Editing a Minibinder Against a Bacterial Nucleotidyltransferase Domain Protein

Our target was a bacterial nucleotidyltransferase domain-containing protein.

Target sequence: MPTALEMKPEEWRKFKPGRKVATRAAQSKYLKKRRAKGLELAKKASLLLRQRYGAKRVVLFGSLARTKTFSSWSDIDLAAWGIAPDKFFSAVAAVTGLSPDFRIDLVEPDTCREAMKDSIQKHGIEI

Starting binder, 85 residues: MSEREYRRFKRELNELIAELAAEDLSDEEYLAEFKARFPDSEVKQYASLATGGSRDYDDPAVQARVLADLRRLVEEYKRARRARQ

Structure prediction before any mutation:
């Protein structure tokens, strides 16, 4: 077996089968911790939205609300009612400022498409 | 704008706001970064929102309103960053 120093880049891909087992175990633990961080951040965002931007109701939806679809690339998806239209992008900027680690997608539930409204209704978690 | 396009616009605007917050840019540079980031149709649509209807981004008064909005968004971002300490 050639060493890593003697291998061409394309050959390295063939010599990483054992990493899949270790990577899966480490990935599962990482995703559990990341999901917990995301839930905590979603609650902080909800409080900010209610206290500063007039939100009357906030619902977490999307992959963070559904355990089987969450990945390390998942956004935090929030729907918020009651934010005045002229303050909506300020609210978006503010929740984005809460964390460099997650993208937060803030949605206007009254104007979003029906598929998104359905996801909010069926899988949303009030927070 | 489609829902997919609107979600992308919000994401790109968030990234721009974070970039602008990290630097001390002039008014001209703020407007240049905004115009470089987005296609003309999105620039005009944002201008319409900022002014209550005008899509004439060549009008200096419209540009001033867009600039004021961008700086306000950066300040809201910075305010939230300070609060998470």
């Amino acid at each position: 077996m050639p060493t890593a120093l003697e291998m061409k880049p394309e050959e390295w891909r063939k010599f990483k089968p054992g990493r899949k087992v270790a990577t899966r175990a480490a990935q599962s633990k990482y995703l559990k911790k990341r999901r917990a961080k995301g839930l905590e951040l979603a609650k902080k965002a909800s409080l900010l939205l209610r206290q500063r931007y007039g939100a009357k109701r906030v619902v977490l939806f999307g992959s963070l609300a559904r355990t089987k679809t969450f990945s390390s690339w998942s956004d935090i998806d929030l729907a918020a009612w009651g934010i005045a239209p002229d303050k909506f992008f300020s609210a978006v900027a503010a929740v984005t400022g809460l964390s460099p680690d997650f993208r937060i997608d803030l949605v206007e539930p009254d104007t979003c498409r029906e598929a998104m409204k359905d996801s909010i209704q069926k899988h949303g978690i009030e927070i | 704008m489609s829902e997919r396009e609107y979600r992308r616009f919000k994401r790109e605007l968030n990234e721009l706001i974070a970039e602008l917050a990290a630097e001390d840019l002039s008014d001209e540079e703020y407007l240049a970064e905004f115009k470089a980031r987005f296609p003309d149709s999105e620039v005009k649509q944002y201008a319409s929102l900022a002014t209550g209807g005008s899509r004439d981004y060549d009008d200096p008064a419209v540009q001033a309103r867009v600039l004021a909005d961008l700086r306000r968004l950066v300040e809201e971002y910075k305010r939230a960053r300070r609060a998470r300490q």

Every structure and effect described here came from computer prediction, and none was measured.

In the first step, the binder's fourth helix took two edits, tyrosine 77 to glutamine and alanine 80 to methionine. Tyr77 had rested on the target's Ala93, Thr96 and Gly97, and Ala80 on its Ala94 and Gly97. Predicted binding dropped sharply, and the variant could not be placed reliably. Losing a broad ring or crowding a snug alanine site might each have been responsible.

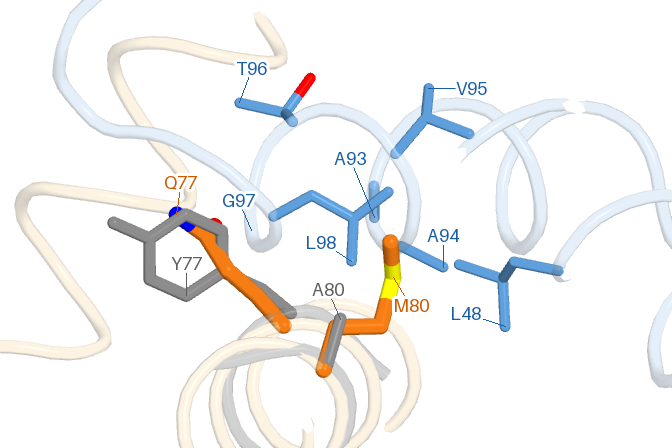
Gln77 and Met80 laid onto the earlier pose near target Ala93 to Leu98, with old side chains gray, new ones orange and target residues blue. Only one of the repeated predictions is pictured each time, with dashes for its possible hydrogen bonds; the text follows the consensus of the predictions, so the two can differ.

The second step changed tyrosine 77 to phenylalanine, removing just the hydroxyl from the ring that lay on the target's Ala93, Thr96 and Gly97. In terms of computed binding, this was a long way backward from the working design, still the starting sequence. The pose was uncertain, and since Tyr77 had shown no hydrogen bond to the target, the contacts did not explain the loss.

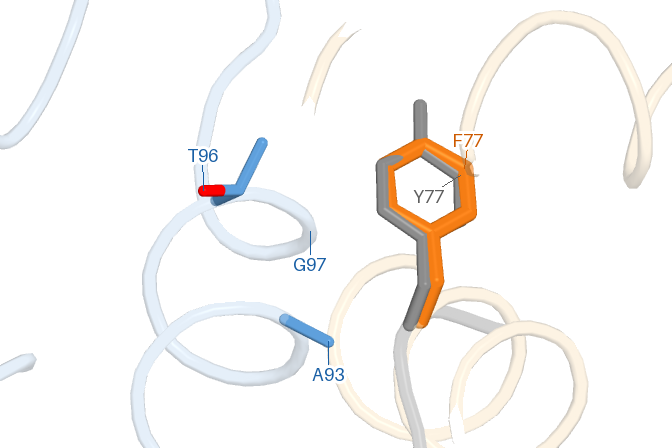
Phe77 laid onto the earlier pose beside target Ala93, Thr96 and Gly97.

Next came arginine 72 to tyrosine, together with tyrosine 77 to glutamine. Arg72 had hydrogen-bonded to the target's Ser90, along the same helix that Tyr77 touched. Placed in the working design, the pair shifted predicted binding very unfavorably and left no dependable pose. Both variants with Gln77 had now fared badly, which cast suspicion on it without isolating it.

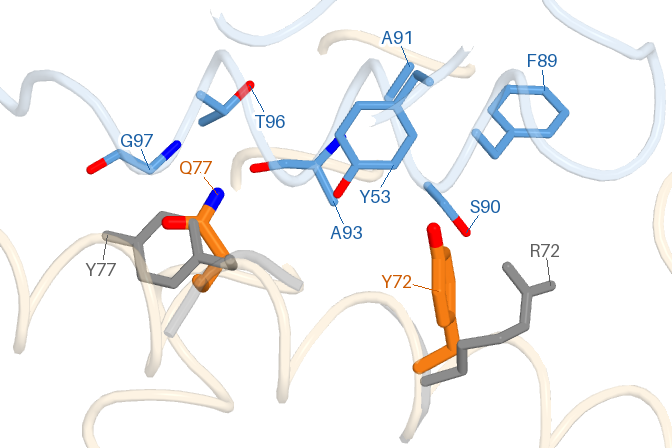
Tyr72 and Gln77 laid onto the earlier pose near target Ser90, Ala93 and Thr96.

Step four stayed in the fourth helix, with glutamine 63 to arginine and leucine 73 to methionine. Gln63 had no lasting target contact, while Leu73 sat against the target's Phe89, Ser90 and Ala93. Under these edits, modelled affinity moved far upward, and both entered the working design. Arg63 also stayed clear of the target, and Met73 touched Phe89 and Ala93. Flexible methionine may have settled better against that nonpolar surface, though an indirect contribution from Arg63 could not be excluded.

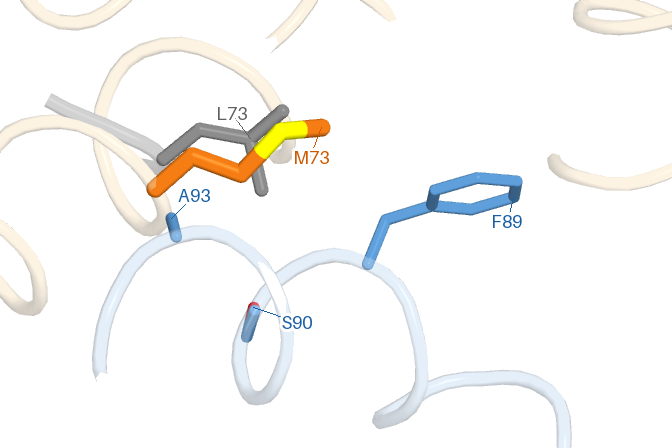
Leucine 73 to methionine, with target Phe89, Ser90 and Ala93.

Step five changed arginine 7 to glycine in the binder's first helix. Arg7 had formed salt bridges with the target's Asp75, Asp77 and Asp105. Judged against the working design, the variant's predicted hold was looser. Gly7 made no regular contact, and the bridge from binder Glu3 to target Arg113 disappeared too. Glycine probably cost both the reach to this acidic patch and some helix stability.

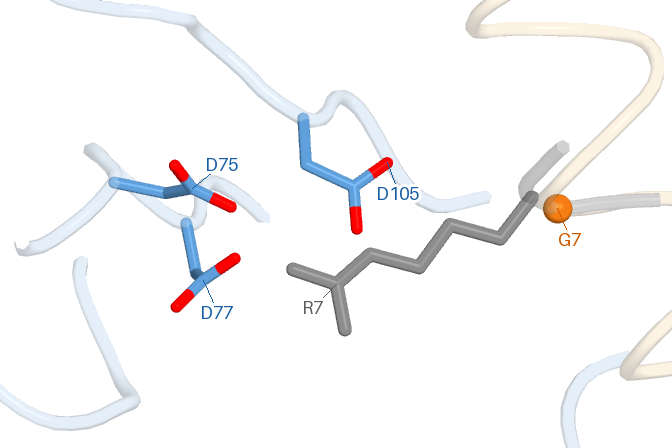
Arginine 7 to glycine, facing target Asp75, Asp77 and Asp105.

In step six, leucine 49 went to phenylalanine in the third helix, where the leucine had not consistently reached the target. Given this edit, the binder was expected to bind better, and we carried it forward. Phe49 met the target's Pro85 and Phe89. The larger ring apparently bridged a gap, extending the hydrophobic cluster around Phe89.

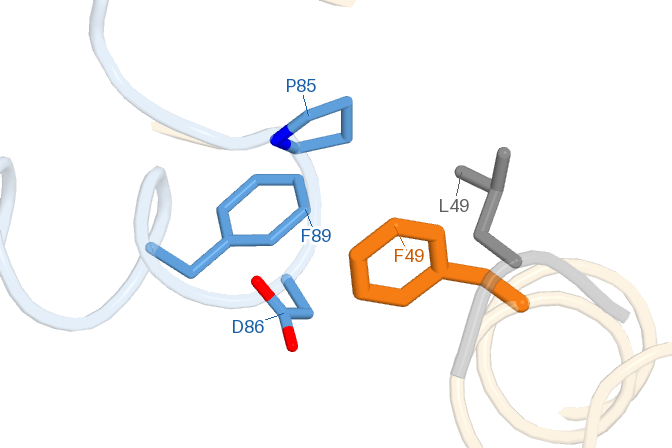
Leucine 49 to phenylalanine, near target Pro85, Asp86 and Phe89.

Step seven combined tyrosine 6 to phenylalanine with arginine 7 to histidine. Tyr6 had leaned on the target's Phe89 and Glu108, hydrogen-bonding to the latter, and Arg7 had paired with Asp105. Computed binding fell steeply, with no trustworthy pose. Phenylalanine lacks the bonding hydroxyl, and histidine is shorter than arginine and mostly neutral, so two polar anchors may have weakened at once.

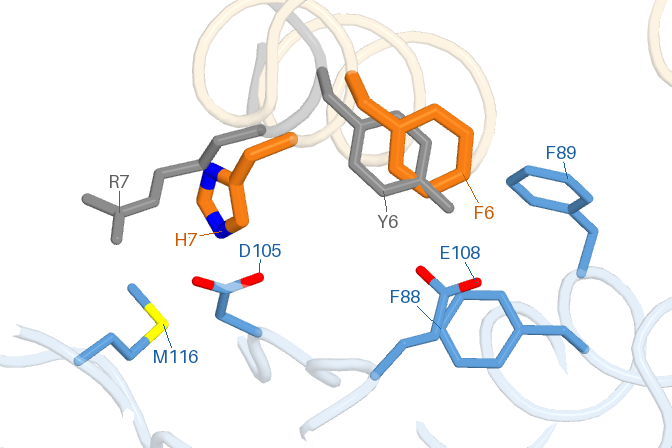
Phe6 and His7 laid onto the earlier pose near target Phe89, Asp105 and Glu108.

Step eight brought isoleucine 17 to methionine and glutamate 76 to lysine. Ile17 had only grazed the target's Ala93, whereas Glu76 had a salt bridge to its Arg52 and a hydrogen bond to its Tyr53. For predicted binding, this was a major setback, and the binder's placement became unclear. A positive charge facing Arg52 was a plausible cause, but Met17 might have contributed.

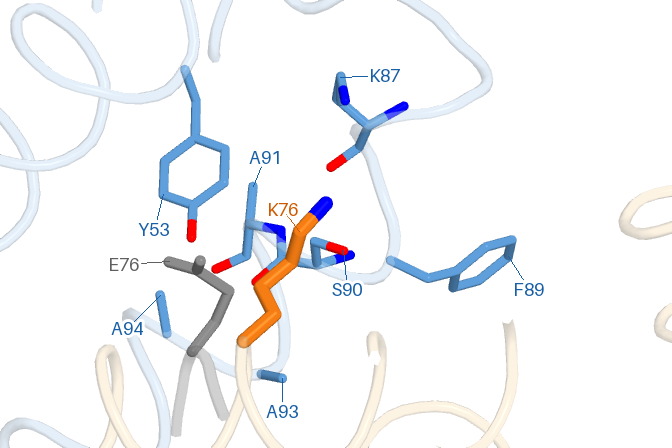
Lys76 laid onto the earlier pose near target Tyr53, Ser90 and Ala94.

Step nine changed tyrosine 77 to isoleucine. In the working design, the tyrosine lay over the target's Thr96 and Gly97. The edit shifted modelled binding strongly for the worse, and no convincing pose emerged. Glycine leaves a flat stretch of helix exposed, and branched isoleucine presumably covered it less well than a ring.

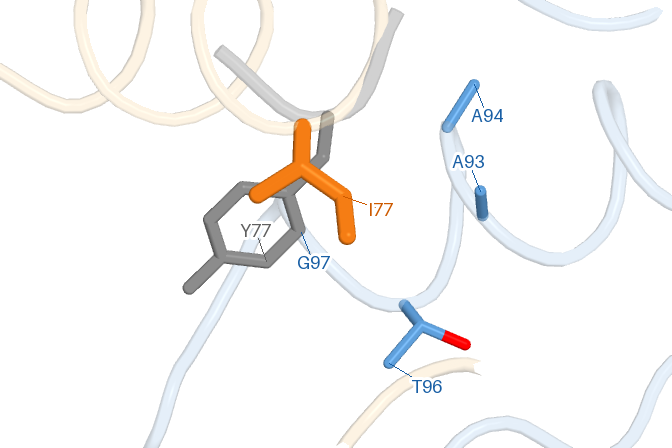
Tyrosine 77 to isoleucine, beside target Ala93, Thr96 and Gly97.

Step ten revisited tyrosine 77 to phenylalanine at that same Thr96 and Gly97 contact, now with Phe49, Arg63 and Met73 in the binder. Predicted affinity hardly moved, and we kept the tyrosine. Phe77 covered both target residues and Ala93 as well. The ring seemed sufficient here, unlike in step two, perhaps because the improved interface could absorb a change that the original could not.

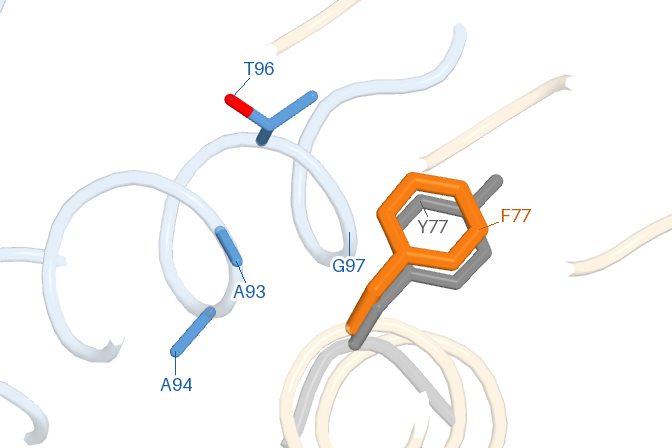
Tyrosine 77 to phenylalanine, against target Ala93, Thr96 and Gly97.

Step eleven shortened isoleucine 17 to valine, at a first-helix position that just brushed the target's Ala93. Against the working design, the computed hold was neither firmer nor looser, and Ile17 stayed. Valine brushed Ala93 too, while binder Arg7 picked up a salt bridge to target Asp77. So marginal a contact probably had little use for the extra carbon.

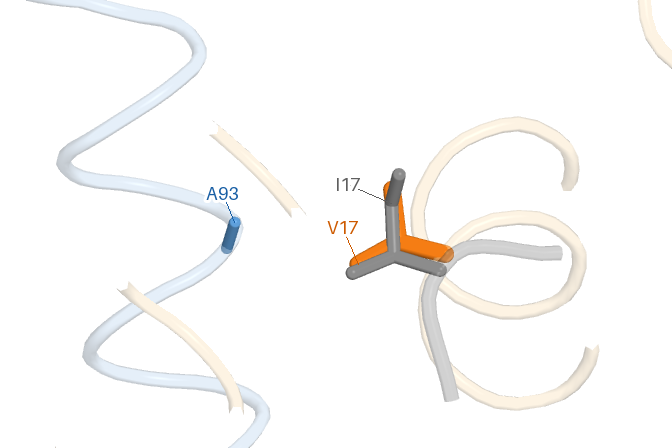
Isoleucine 17 to valine, near target Ala93.

Step twelve took leucine 13 to methionine, one turn away, where the leucine pressed on the target's Phe89. With this edit, the binder was predicted to bind worse. Met13 kept no stable target contact, suggesting that leucine's branched shape met the ring better. The same exchange had been part of a gain at position 73, so its value seemed to depend on local geometry.

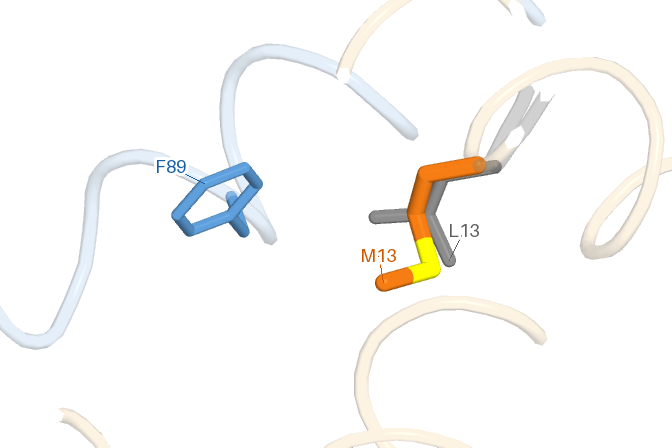
Leucine 13 to methionine, beside target Phe89.

Step thirteen paired asparagine 14 to glutamine with glutamate 15 to aspartate. Asn14 had touched and hydrogen-bonded to the target's Thr96, and Glu15 had a salt bridge to its Arg103. Predicted binding rose, and both edits joined the working design. Asp15 preserved the bridge. Gln14 kept Thr96, reached Val92, and added hydrogen bonds to Arg103 and the backbone of Ile104. Its extra length likely let it link the target's helix and strand, although neither edit was tried alone.

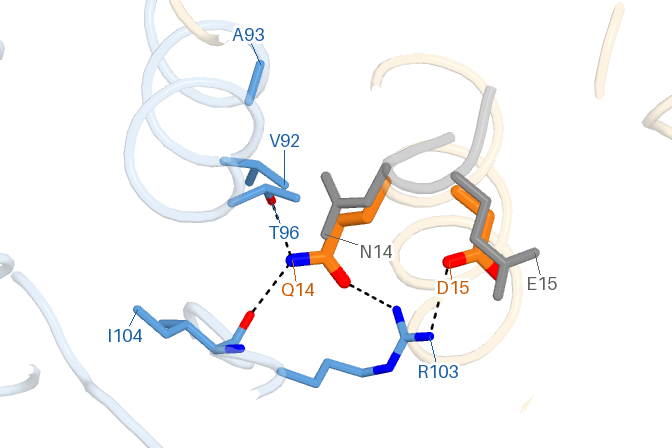
Gln14 and Asp15 replacing asparagine and glutamate, with target Val92, Thr96, Arg103 and Ile104.

In step fourteen, phenylalanine 9 went to glycine and lysine 10 to arginine. Phe9 had sat on the target's Phe89, while Lys10 had bridged to Asp105 and hydrogen-bonded to the backbone of Leu106. In terms of modelled binding, this was a large retreat. Gly9 lost touch with the target, and Arg10 kept only the salt bridge. Binder Tyr6 also let go of Phe89 and lost its hydrogen bond to Glu108. A hole in the hydrophobic cluster may have unsettled the helix, though Arg10 could have shared the blame.

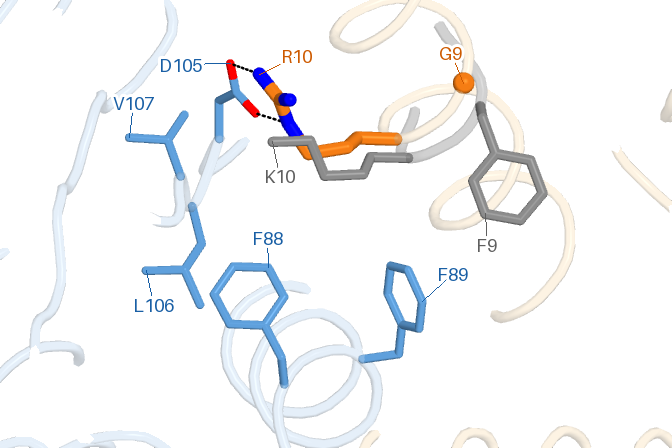
Gly9 and Arg10 replacing phenylalanine and lysine, near target Phe89, Asp105 and Leu106.

Step fifteen changed arginine 7 to tyrosine, at the salt bridge with the target's Asp105. This left predicted binding about where it was, and we retained Arg7. Tyr7 lay against Asp105 and hydrogen-bonded to Asp75. Set beside the glycine result, this suggested that a long hydrogen-bond donor could serve here without a positive charge.

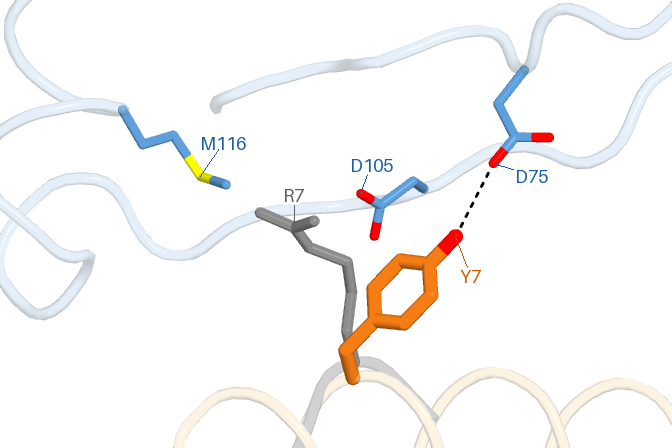
Arginine 7 to tyrosine, with target Asp75, Asp105 and Met116.

Step sixteen turned arginine 84 to glutamate, near the binder's end. Arg84 had hydrogen-bonded to the backbone of target Gly97 and rested on Leu98 and Pro100. Computed affinity stayed essentially still, and the edit was not kept. Glu84 held on to Leu98 and found a salt bridge with target Lys44, while binder Arg81 made new contact with Gly97. This edge apparently offered partners for either charge.

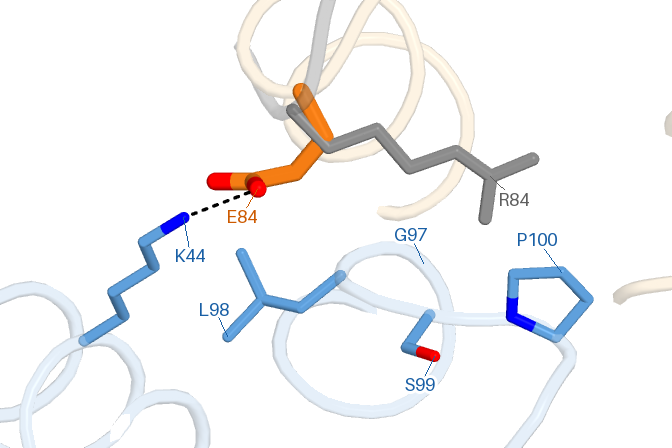
Arginine 84 to glutamate, near target Lys44, Gly97, Leu98 and Pro100.

Step seventeen combined arginine 7 to aspartate with arginine 72 to tyrosine. Arg7 had its bridge to the target's Asp105, and Arg72 by now only skimmed Ser90. Compared with the working design, the predicted hold was far looser, and the pose was unresolved. Repulsion between Asp7 and the target's aspartates seemed likely, but Tyr72 had also appeared in the poor variant of step three and could not be cleared.

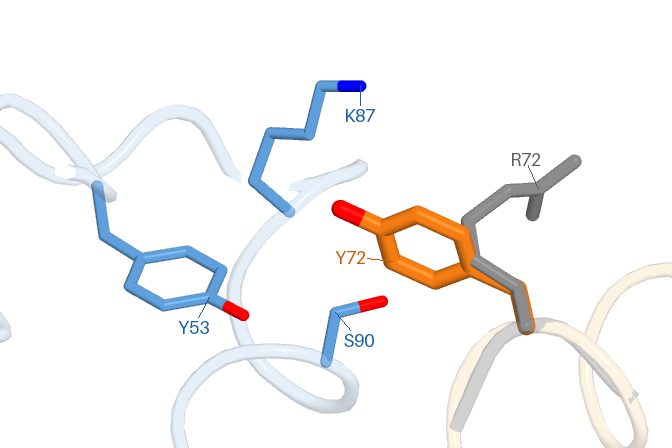
Tyr72 laid onto the earlier pose near target Tyr53, Lys87 and Ser90.

Step eighteen made glutamate 76 to alanine and arginine 79 to histidine. Glu76 had bonded to the target's Arg52 and Tyr53, while Arg79 lay against Arg52, like charge to like. Given both edits, the binder was expected to bind no differently, and neither was adopted. Ala76 nestled against Ser90 and Ala94, and His79 hydrogen-bonded to Arg52. Relief from repulsion may have offset the lost bonds, or those bonds may have mattered little.

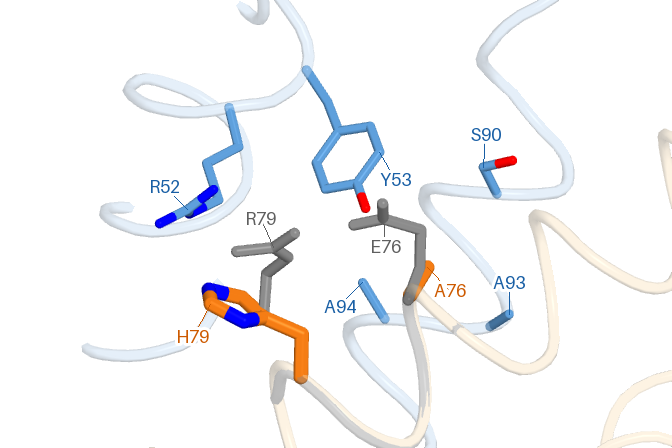
Ala76 and His79 replacing glutamate and arginine, with target Arg52, Tyr53, Ser90 and Ala94.

Step nineteen joined glutamine 14 to phenylalanine with phenylalanine 49 to leucine. Gln14 had hydrogen-bonded to the target's Thr96, Arg103 and Ile104, and Phe49 had covered Pro85 and Phe89. Predicted binding dropped. Phe14 touched Phe89, Val92 and Ala93 but made none of those bonds, Leu49 fell short of the target, and binder Lys10 lost its bridge to Asp105. Undoing the gain of step six probably explained at least part of the decline, leaving the effect of Phe14 uncertain.

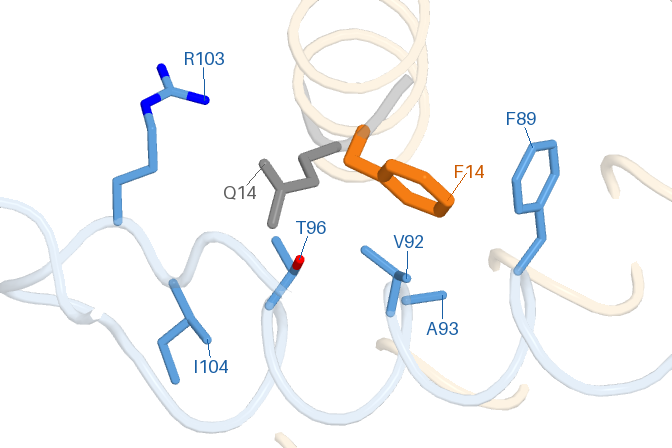
Glutamine 14 to phenylalanine, among target Phe89, Val92, Thr96, Arg103 and Ile104.

The best design was therefore the one from step thirteen, carrying Gln14, Asp15, Phe49, Arg63 and Met73. Its interface was modelled with confidence, and its predicted binding was far better than at the start.

Final binder: MSEREYRRFKRELQDLIAELAAEDLSDEEYLAEFKARFPDSEVKQYASFATGGSRDYDDPAVRARVLADLRRMVEEYKRARRARQ

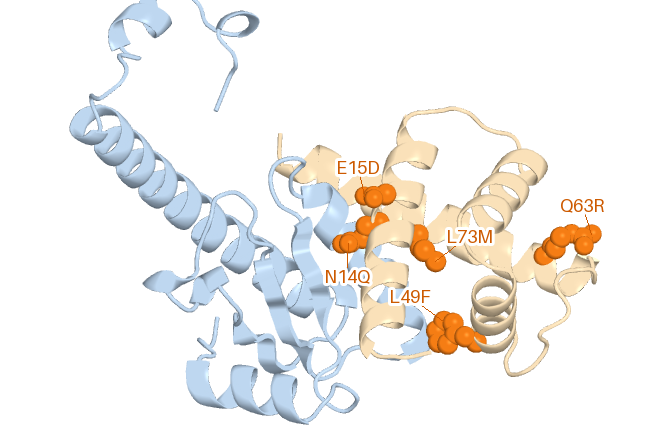
The whole final complex, with the target pale blue, the binder pale orange and side chains changed from the start as orange spheres.

So what did this target want? Above all, the predictions favored a hydrophobic cluster around its Phe89, built from binder Tyr6, Phe9, Leu13, Tyr46, Phe49 and Met73, with the clearest single gain coming from a ring at 49. Over the target's Thr96 and Gly97, they favored an aromatic residue at binder position 77, tyrosine being the safer choice.

Beside that cluster, the favored design matched the target's polar groups: a long donor at 7 and lysine at 10 for Asp105, the Tyr6 hydroxyl for Glu108, glutamine at 14 reaching the Ile104 backbone, and an acid at 15 for Arg103. Binder positions 17 and 84, and 76 and 79 together, tolerated some change.

The predictions argued against glycine at 7, methionine at 13 and isoleucine at 77. Less certainly, since these came paired with other edits, they discouraged glycine at 9, glutamine at 77, an acid at 7 facing the target's aspartates, and lysine at 76 facing its Arg52.